# Designing a helical minibinder for the strands of a PqqD protein

A tyrosine sits on a strand just past a short loop, offering a binder both an aromatic ring and a stretch of backbone. It belongs to our target, a PqqD family protein from Colwelliaceae.

Target sequence: MLAQTNKYQLVSNVLFQKVDDETVILEPENGNYFTLDPVGTFMIENLQEGKSVGQVIELMNTKYEVSVEQVTTDLTELVSNMLAQNLMVEAN

Starting minibinder, 94 residues: SEELIAQLTREFVEIDALFEELEREADEDDEEVRRFVKVYRKLKRHFEKLVEEYEELEARGEDEEAVEEAEEEIANVLKVMALLVERVIRRRRQ

Predicted structure:
Amino acid sequence: MLAQTNKYQLVSNVLFQKVDDETVILEPENGNYFTLDPVGTFMIENLQEGKSVGQVIELMNTKYEVSVEQVTTDLTELVSNMLAQNLMVEAN
Amino acid sequence: SEELIAQLTREFVEIDALFEELEREADEDDEEVRRFVKVYRKLKRHFEKLVEEYEELEARGEDEEAVEEAEEEIANVLKVMALLVERVIRRRRQ
Repeated sequence: MLAQTNKYQLVSNVLFQKVDDETVILEPENGNYFTLDPVGTFMIENLQEGKSVGQVIELMNTKYEVSVEQVTTDLTELVSNMLAQNLMVEAN
Repeated sequence: SEELIAQLTREFVEIDALFEELEREADEDDEEVRRFVKVYRKLKRHFEKLVEEYEELEARGEDEEAVEEAEEEIANVLKVMALLVERVIRRRRQ
């Protein structure tokens, strides 16, 4: 679980390419890539604006009328996956 | 500049030709292949749209900073497209 006050940033050498409301994220060294649907794009964009985990959860709960539990799970999985692949770092 | 966009467009043609070869040889039942094709085509359409928007900005002769930002975005999309194609080529040779 991610702490509510934690902040996360994309690693600076990762390519973040938005197309409409979806995103392609690519690591240049090995060419591995990931796609984000509109919900994932919204979450990552808000983290890049400097919002904390708790702030993103609150926005998601309001915008999509989805439970705090579901949003927390979704955001935690997304960030954890990106941390494990060295695509994000903690920015506290 | 018109020179930079002409260069990027020539590179796009080369990358797209490689993509077409990869798609022609691809196993359409492979989920990773289908995802690659879908993602590449979204980027290609976006590249083409950005070039059209660049041409409109350039024709107006208004904001040089906006023109430079458009050029940078076009280059970034092409870089992502190239890296995707190169990854697939590299994996096939293994």

The binder's second and third helices lay across the target's strands, with the third reaching the loop. All structures here were computed rather than measured, so every effect on binding is a prediction.

## Tyr33 and the neighboring leucines

Round 1 tried L84M on the third helix, where leucine touched the target's Leu26 and Tyr33. The modelled interaction got stronger, and the edit was kept. Methionine held only the Tyr33 contact, and the binder's Val39 and Arg87 also lost contacts. A flexible chain may suit the ring, but the contacts do not explain the gain.

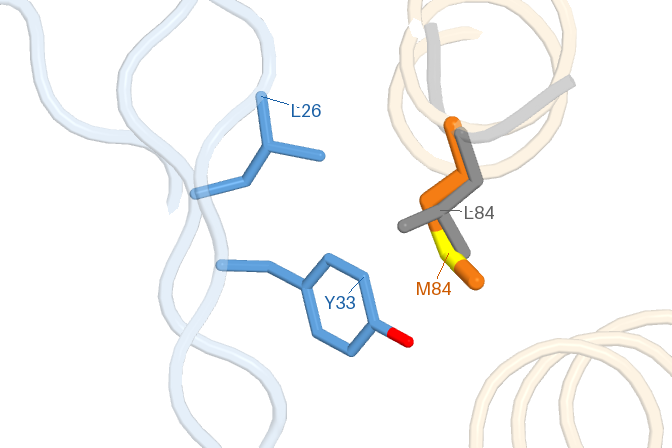
L84M near Leu26 and Tyr33, with the old side chain gray, the new one orange and target residues blue. Each close-up shows one of several predicted models, with close polar atoms joined by dashes; only those that persist from model to model count as bonds in the text.

Round 2 combined H46Q+L83W. His46, on the second helix, rested on the target's Val19, and Leu83, on the third, against its Leu26 and Pro28. The pair scored below the best design so far. Glutamine added a hydrogen bond to the target's Lys18 backbone and tryptophan reached Gly31, but binder Val80 lost touch with Leu15. The large ring may have displaced its neighbor.

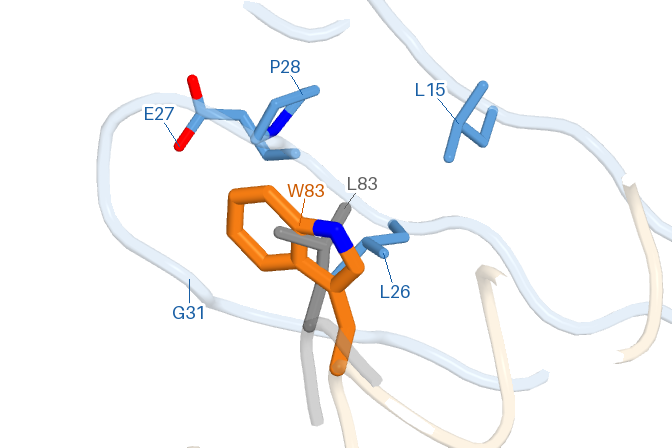
L83W beside the target's Leu15, Leu26, Pro28 and Gly31.

## Gln17 and the loop around Gly31

Round 3 made V77Q+R90S on the third helix. Val77 lay against the target's Gln17 and bonded to it through its backbone, while Arg90 hydrogen-bonded to the target's Asn30 backbone. Predicted affinity fell sharply. The binder could not be placed reliably, leaving either edit a possible cause.

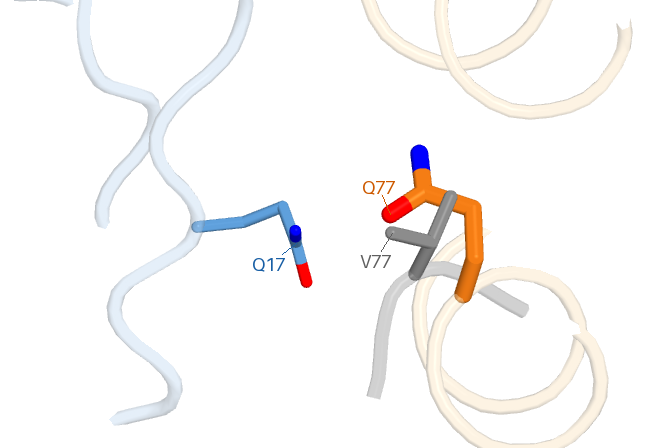
V77Q next to the target's Gln17.

Round 4, R87E+R90E, replaced that same Arg90 along with Arg87, which touched the target's Gly31 and hydrogen-bonded to Asn32. This was predicted to impair binding. Glu87 kept only Gly31, and Glu90 had no lasting partner. Besides the lost hydrogen bonds, repulsion from the target's nearby Glu29 may have mattered.

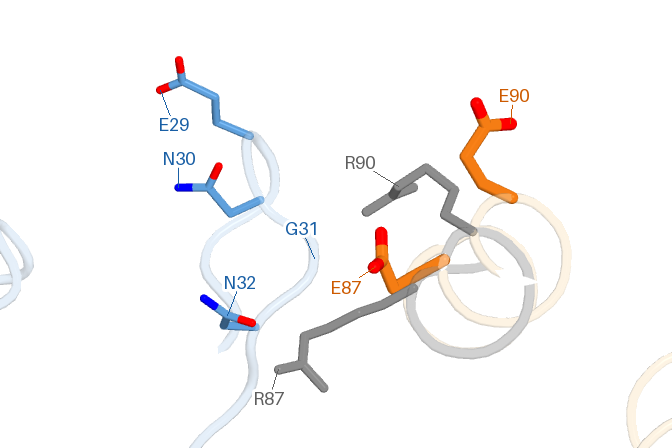
R87E+R90E beside the target's loop, from Glu29 to Asn32.

In round 5, R87Q alone changed the arginine facing the target's Gly31 and Asn32. The modelled interaction weakened. Glutamine also touched only Gly31, suggesting that reduced coverage of the loop was costly even without a negative charge.

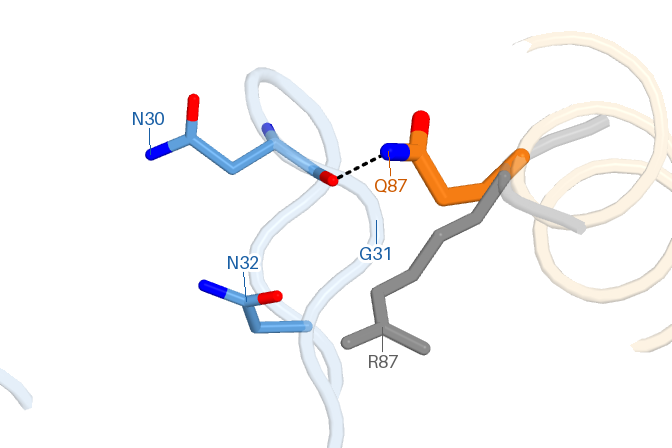
R87Q near the target's Asn30, Gly31 and Asn32.

## The hydrophobic face of the strands

Round 6 paired K79A+L83W, altering the lysine that lay on the target's Leu15 and the leucine against Leu26 and Pro28. It scored far below the best design so far, and no dependable binding arrangement emerged. Alanine may have uncovered Leu15 while tryptophan crowded the surface, though neither was tested alone.

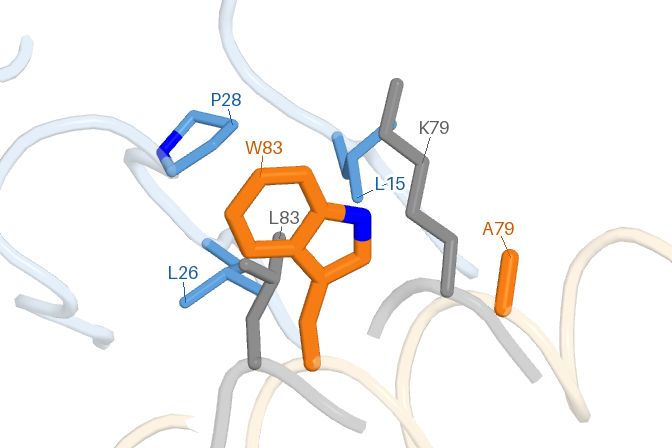
K79A+L83W with the target's Leu15, Leu26 and Pro28.

Round 7 introduced V39R+R87Y. Val39, on the second helix, touched the target's Tyr33, and Arg87 still met Gly31 and Asn32. The edits were expected to reduce affinity greatly. The binder's position was too uncertain to read contacts from; a long, charged chain in valine's hydrophobic spot is one possible cause.

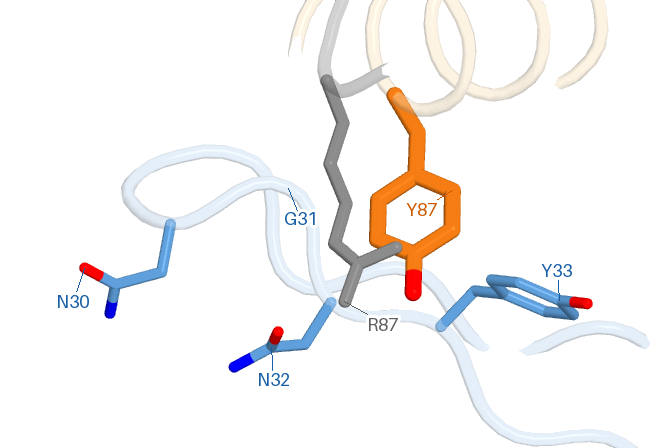
R87Y near the target's residues Asn30 to Tyr33.

Round 8 tested H46M+M84K, at the binder's contacts with the target's Val19 and Tyr33, respectively. Predicted affinity fell. The binder sat differently, with Met46 on the target's Leu15, Gln17, Val24 and Leu26, and Lys84 bonded to the Gly31 backbone. A new hydrophobic residue and a new charge may together have favored this rearrangement.

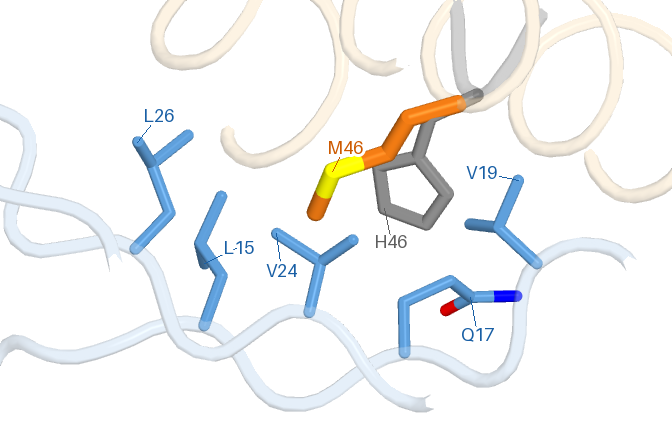
H46M among the target's Leu15, Gln17, Val19, Val24 and Leu26, with the old binder overlaid on the new pose.

Round 9 made H46Q+V80I, where histidine touched the target's Val19 and valine, on the third helix, its Leu15. The pair was predicted to improve binding and was carried forward. Gln46 only grazed the target, Ile80 stayed on Leu15, and binder Glu73 gained a hydrogen bond to Gln17. Isoleucine's extra carbon may fill the hydrophobic surface better, although Gln46 could share the credit.

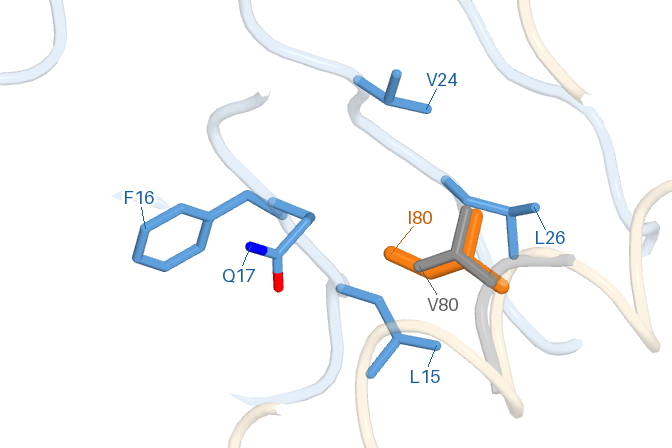
V80I facing the target's Leu15, Phe16, Gln17, Val24 and Leu26.

## Polar contacts at Gln17 and Thr35

Round 10, E73H+R90Q, changed the third-helix residues that hydrogen-bonded to the target's Gln17 and Asn30 backbone. The modelled interaction became much weaker. His73 still bonded to Gln17, but Gln90 had no stable contact, and binder Asn76 lost its bonds to Gln17 and the Phe16 backbone. Loosening both ends of the helix could account for the drop.

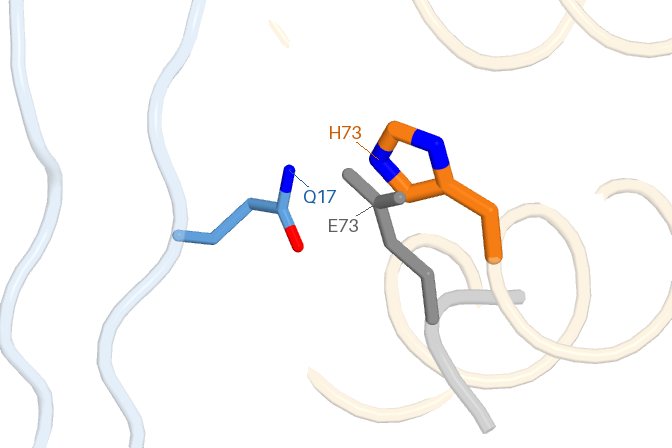
E73H beside the target's Gln17.

Round 11 tried R35Y+M84Y. Arg35, on the binder's second helix, hydrogen-bonded to the target's Thr35, and Met84 lay on Tyr33. Predicted affinity dropped steeply, with no trustworthy placement of the binder. The added rings may have been too bulky around the target's own tyrosine.

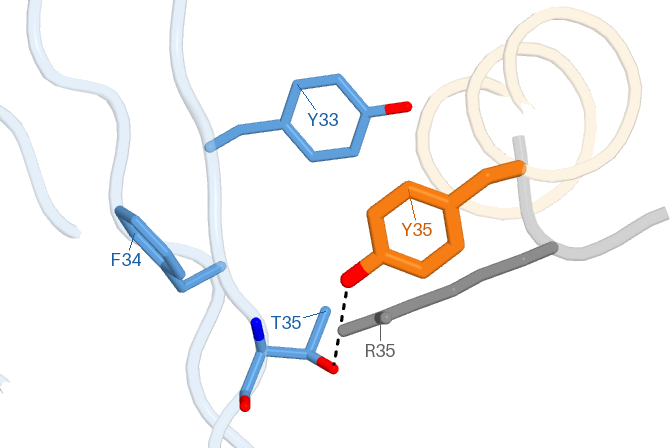
R35Y near the target's Tyr33, Phe34 and Thr35.

Round 12 used R35E+E73D on the binder's hydrogen-bond partners for the target's Thr35 and Gln17. Predicted affinity hardly moved, and the edits were not kept. Both new residues made only faint contact, while binder Leu43 gained a contact with Val24. Neither hydrogen bond seemed essential.

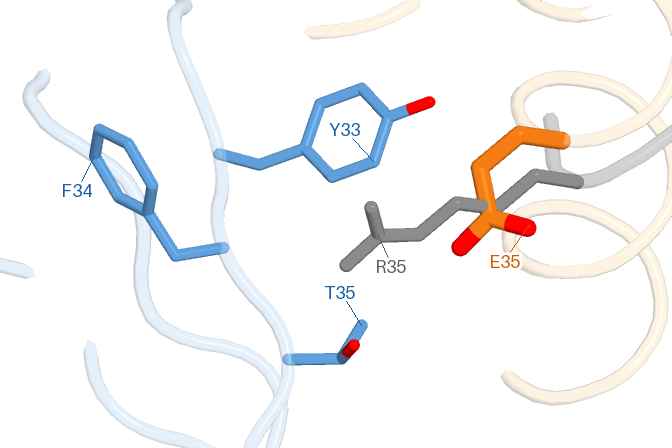
R35E near the target's Tyr33, Phe34 and Thr35.

## Pro28 and the loop

Round 13 combined L83I+R87F, changing the leucine on the target's Leu26 and Pro28 and the arginine on Gly31 and Asn32. The pair was expected to enhance affinity and became the best design so far. Ile83 retained leucine's partners, and Phe87 spread across Glu29, Asn30 and Gly31. Binder Arg35 gained a bond to the Tyr33 backbone and Ile80 reached Phe16, while Arg90 lost its Asn30 bond.

A flat ring may cover this loop well, since glycine leaves its backbone exposed. Still, Phe87 was never tested alone, and the similar tyrosine had scored far lower alongside V39R.

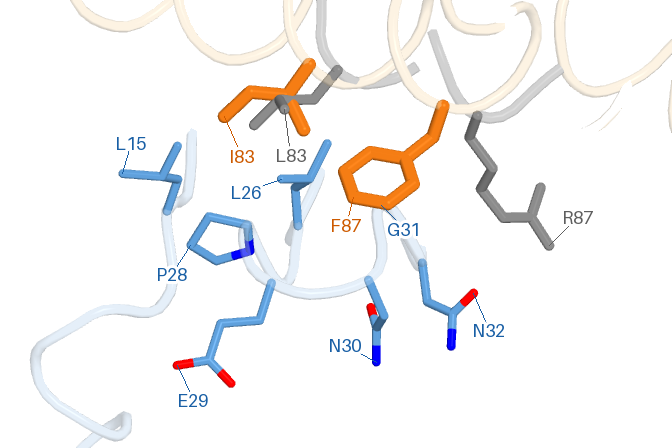
L83I+R87F against the target's Leu26 and residues Pro28 to Asn32.

## The periphery and the strand edge

Round 14 made Y54H+R92E, on the second and third helices, where neither residue had a persistent target contact. The design scored about level with the best design so far and was set aside. The replacements also stayed clear of the target, which probably explains why.

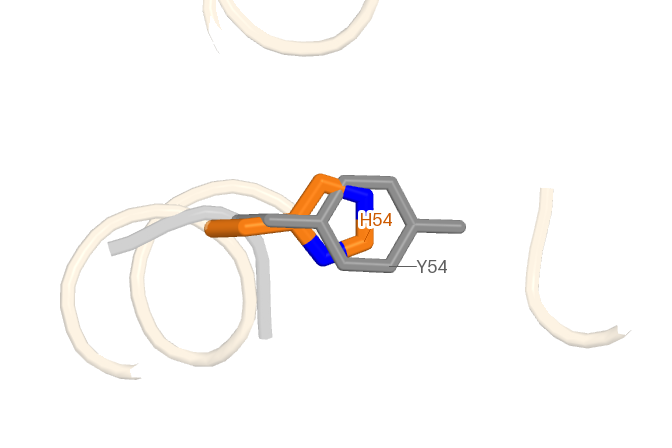
Y54H, with no target residue close enough to be drawn.

Round 15 tested N76D on the third helix, where asparagine hydrogen-bonded to the target's Gln17 and Phe16 backbone. The edit was predicted to impair binding. Aspartate lost those bonds and merely brushed Gln17. It has nearly the same shape as asparagine but cannot donate a hydrogen bond, so the amide was probably what mattered.

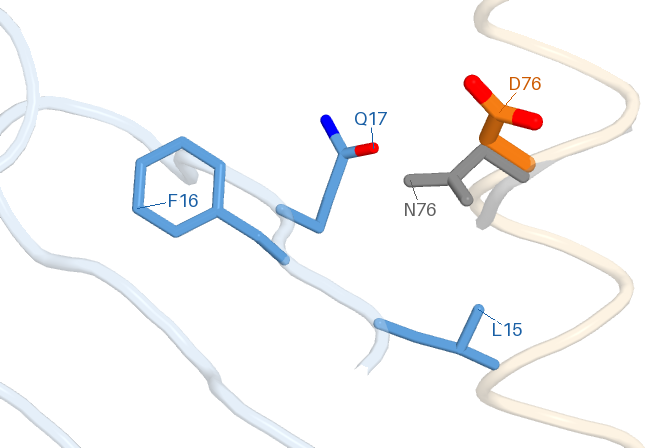
N76D beside the target's Leu15, Phe16 and Gln17.

Round 16 paired E32A+E73Q. Binder Glu32, on the second helix, skimmed the target's Tyr33, and Glu73 bonded to Gln17. The modelled interaction was essentially unchanged, and the pair was not adopted. Both replacements touched those partners only lightly, while Met84 picked up Leu26. The Glu73 bond again looked dispensable.

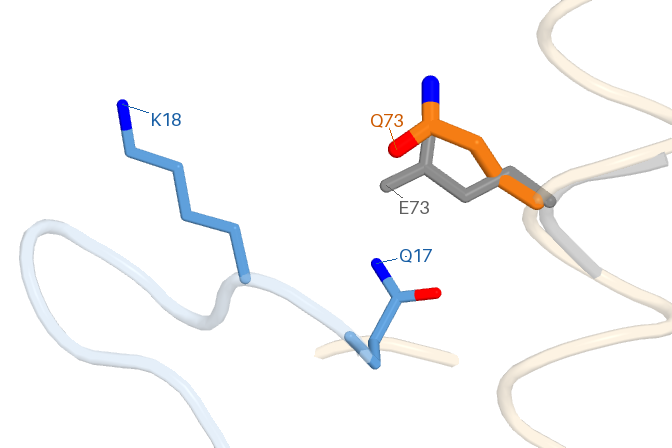
E73Q near the target's Gln17 and Lys18.

## The whole interface

The best design overall came from round 13 and carried H46Q+V80I+L83I+M84 from the earlier L84M edit, together with R87F. It scored far above the start, with a confidently predicted interface.

Final sequence: SEELIAQLTREFVEIDALFEELEREADEDDEEVRRFVKVYRKLKRQFEKLVEEYEELEARGEDEEAVEEAEEEIANVLKIMAIMVEFVIRRRRQ

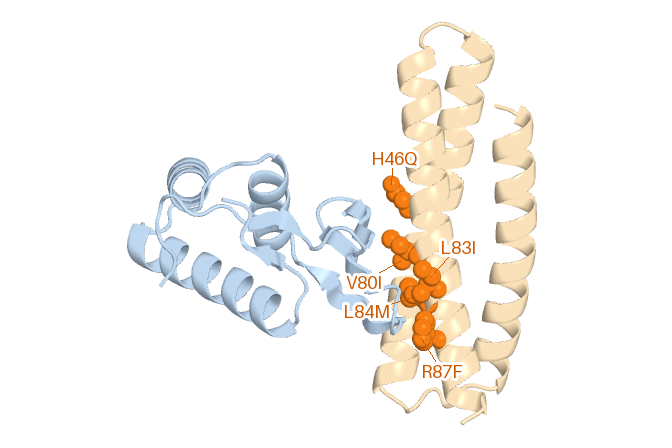
The final complex, with the target pale blue, the binder pale orange and side chains changed from the start as orange spheres.

The predictions favor medium-sized hydrophobic side chains over the target's strands: Ile80 on Leu15, Phe16 and Leu26, Ile83 on Leu26 and Pro28, and Met84 on Tyr33. Around them, binder Val39 and Leu43 cover Val24, Val77 meets Gln17, and Lys79 lies on Leu15. At position 87, they favor broad coverage of the loop, supplied here by phenylalanine.

The best-supported polar contact is the amide of binder Asn76, bonded to Gln17 and the Phe16 backbone. Binder Lys42 also forms a salt bridge with Glu22, and Arg91 bonds to the Asn30 backbone, though neither was edited. Positions 35 and 73 tolerated some polar swaps.

The predictions argue against aspartate at binder position 76 and glutamine at 87. With less certainty, because these came in pairs, they also disfavor tryptophan at 83, lysine or tyrosine at 84, arginine at 39 and acidic side chains facing the loop.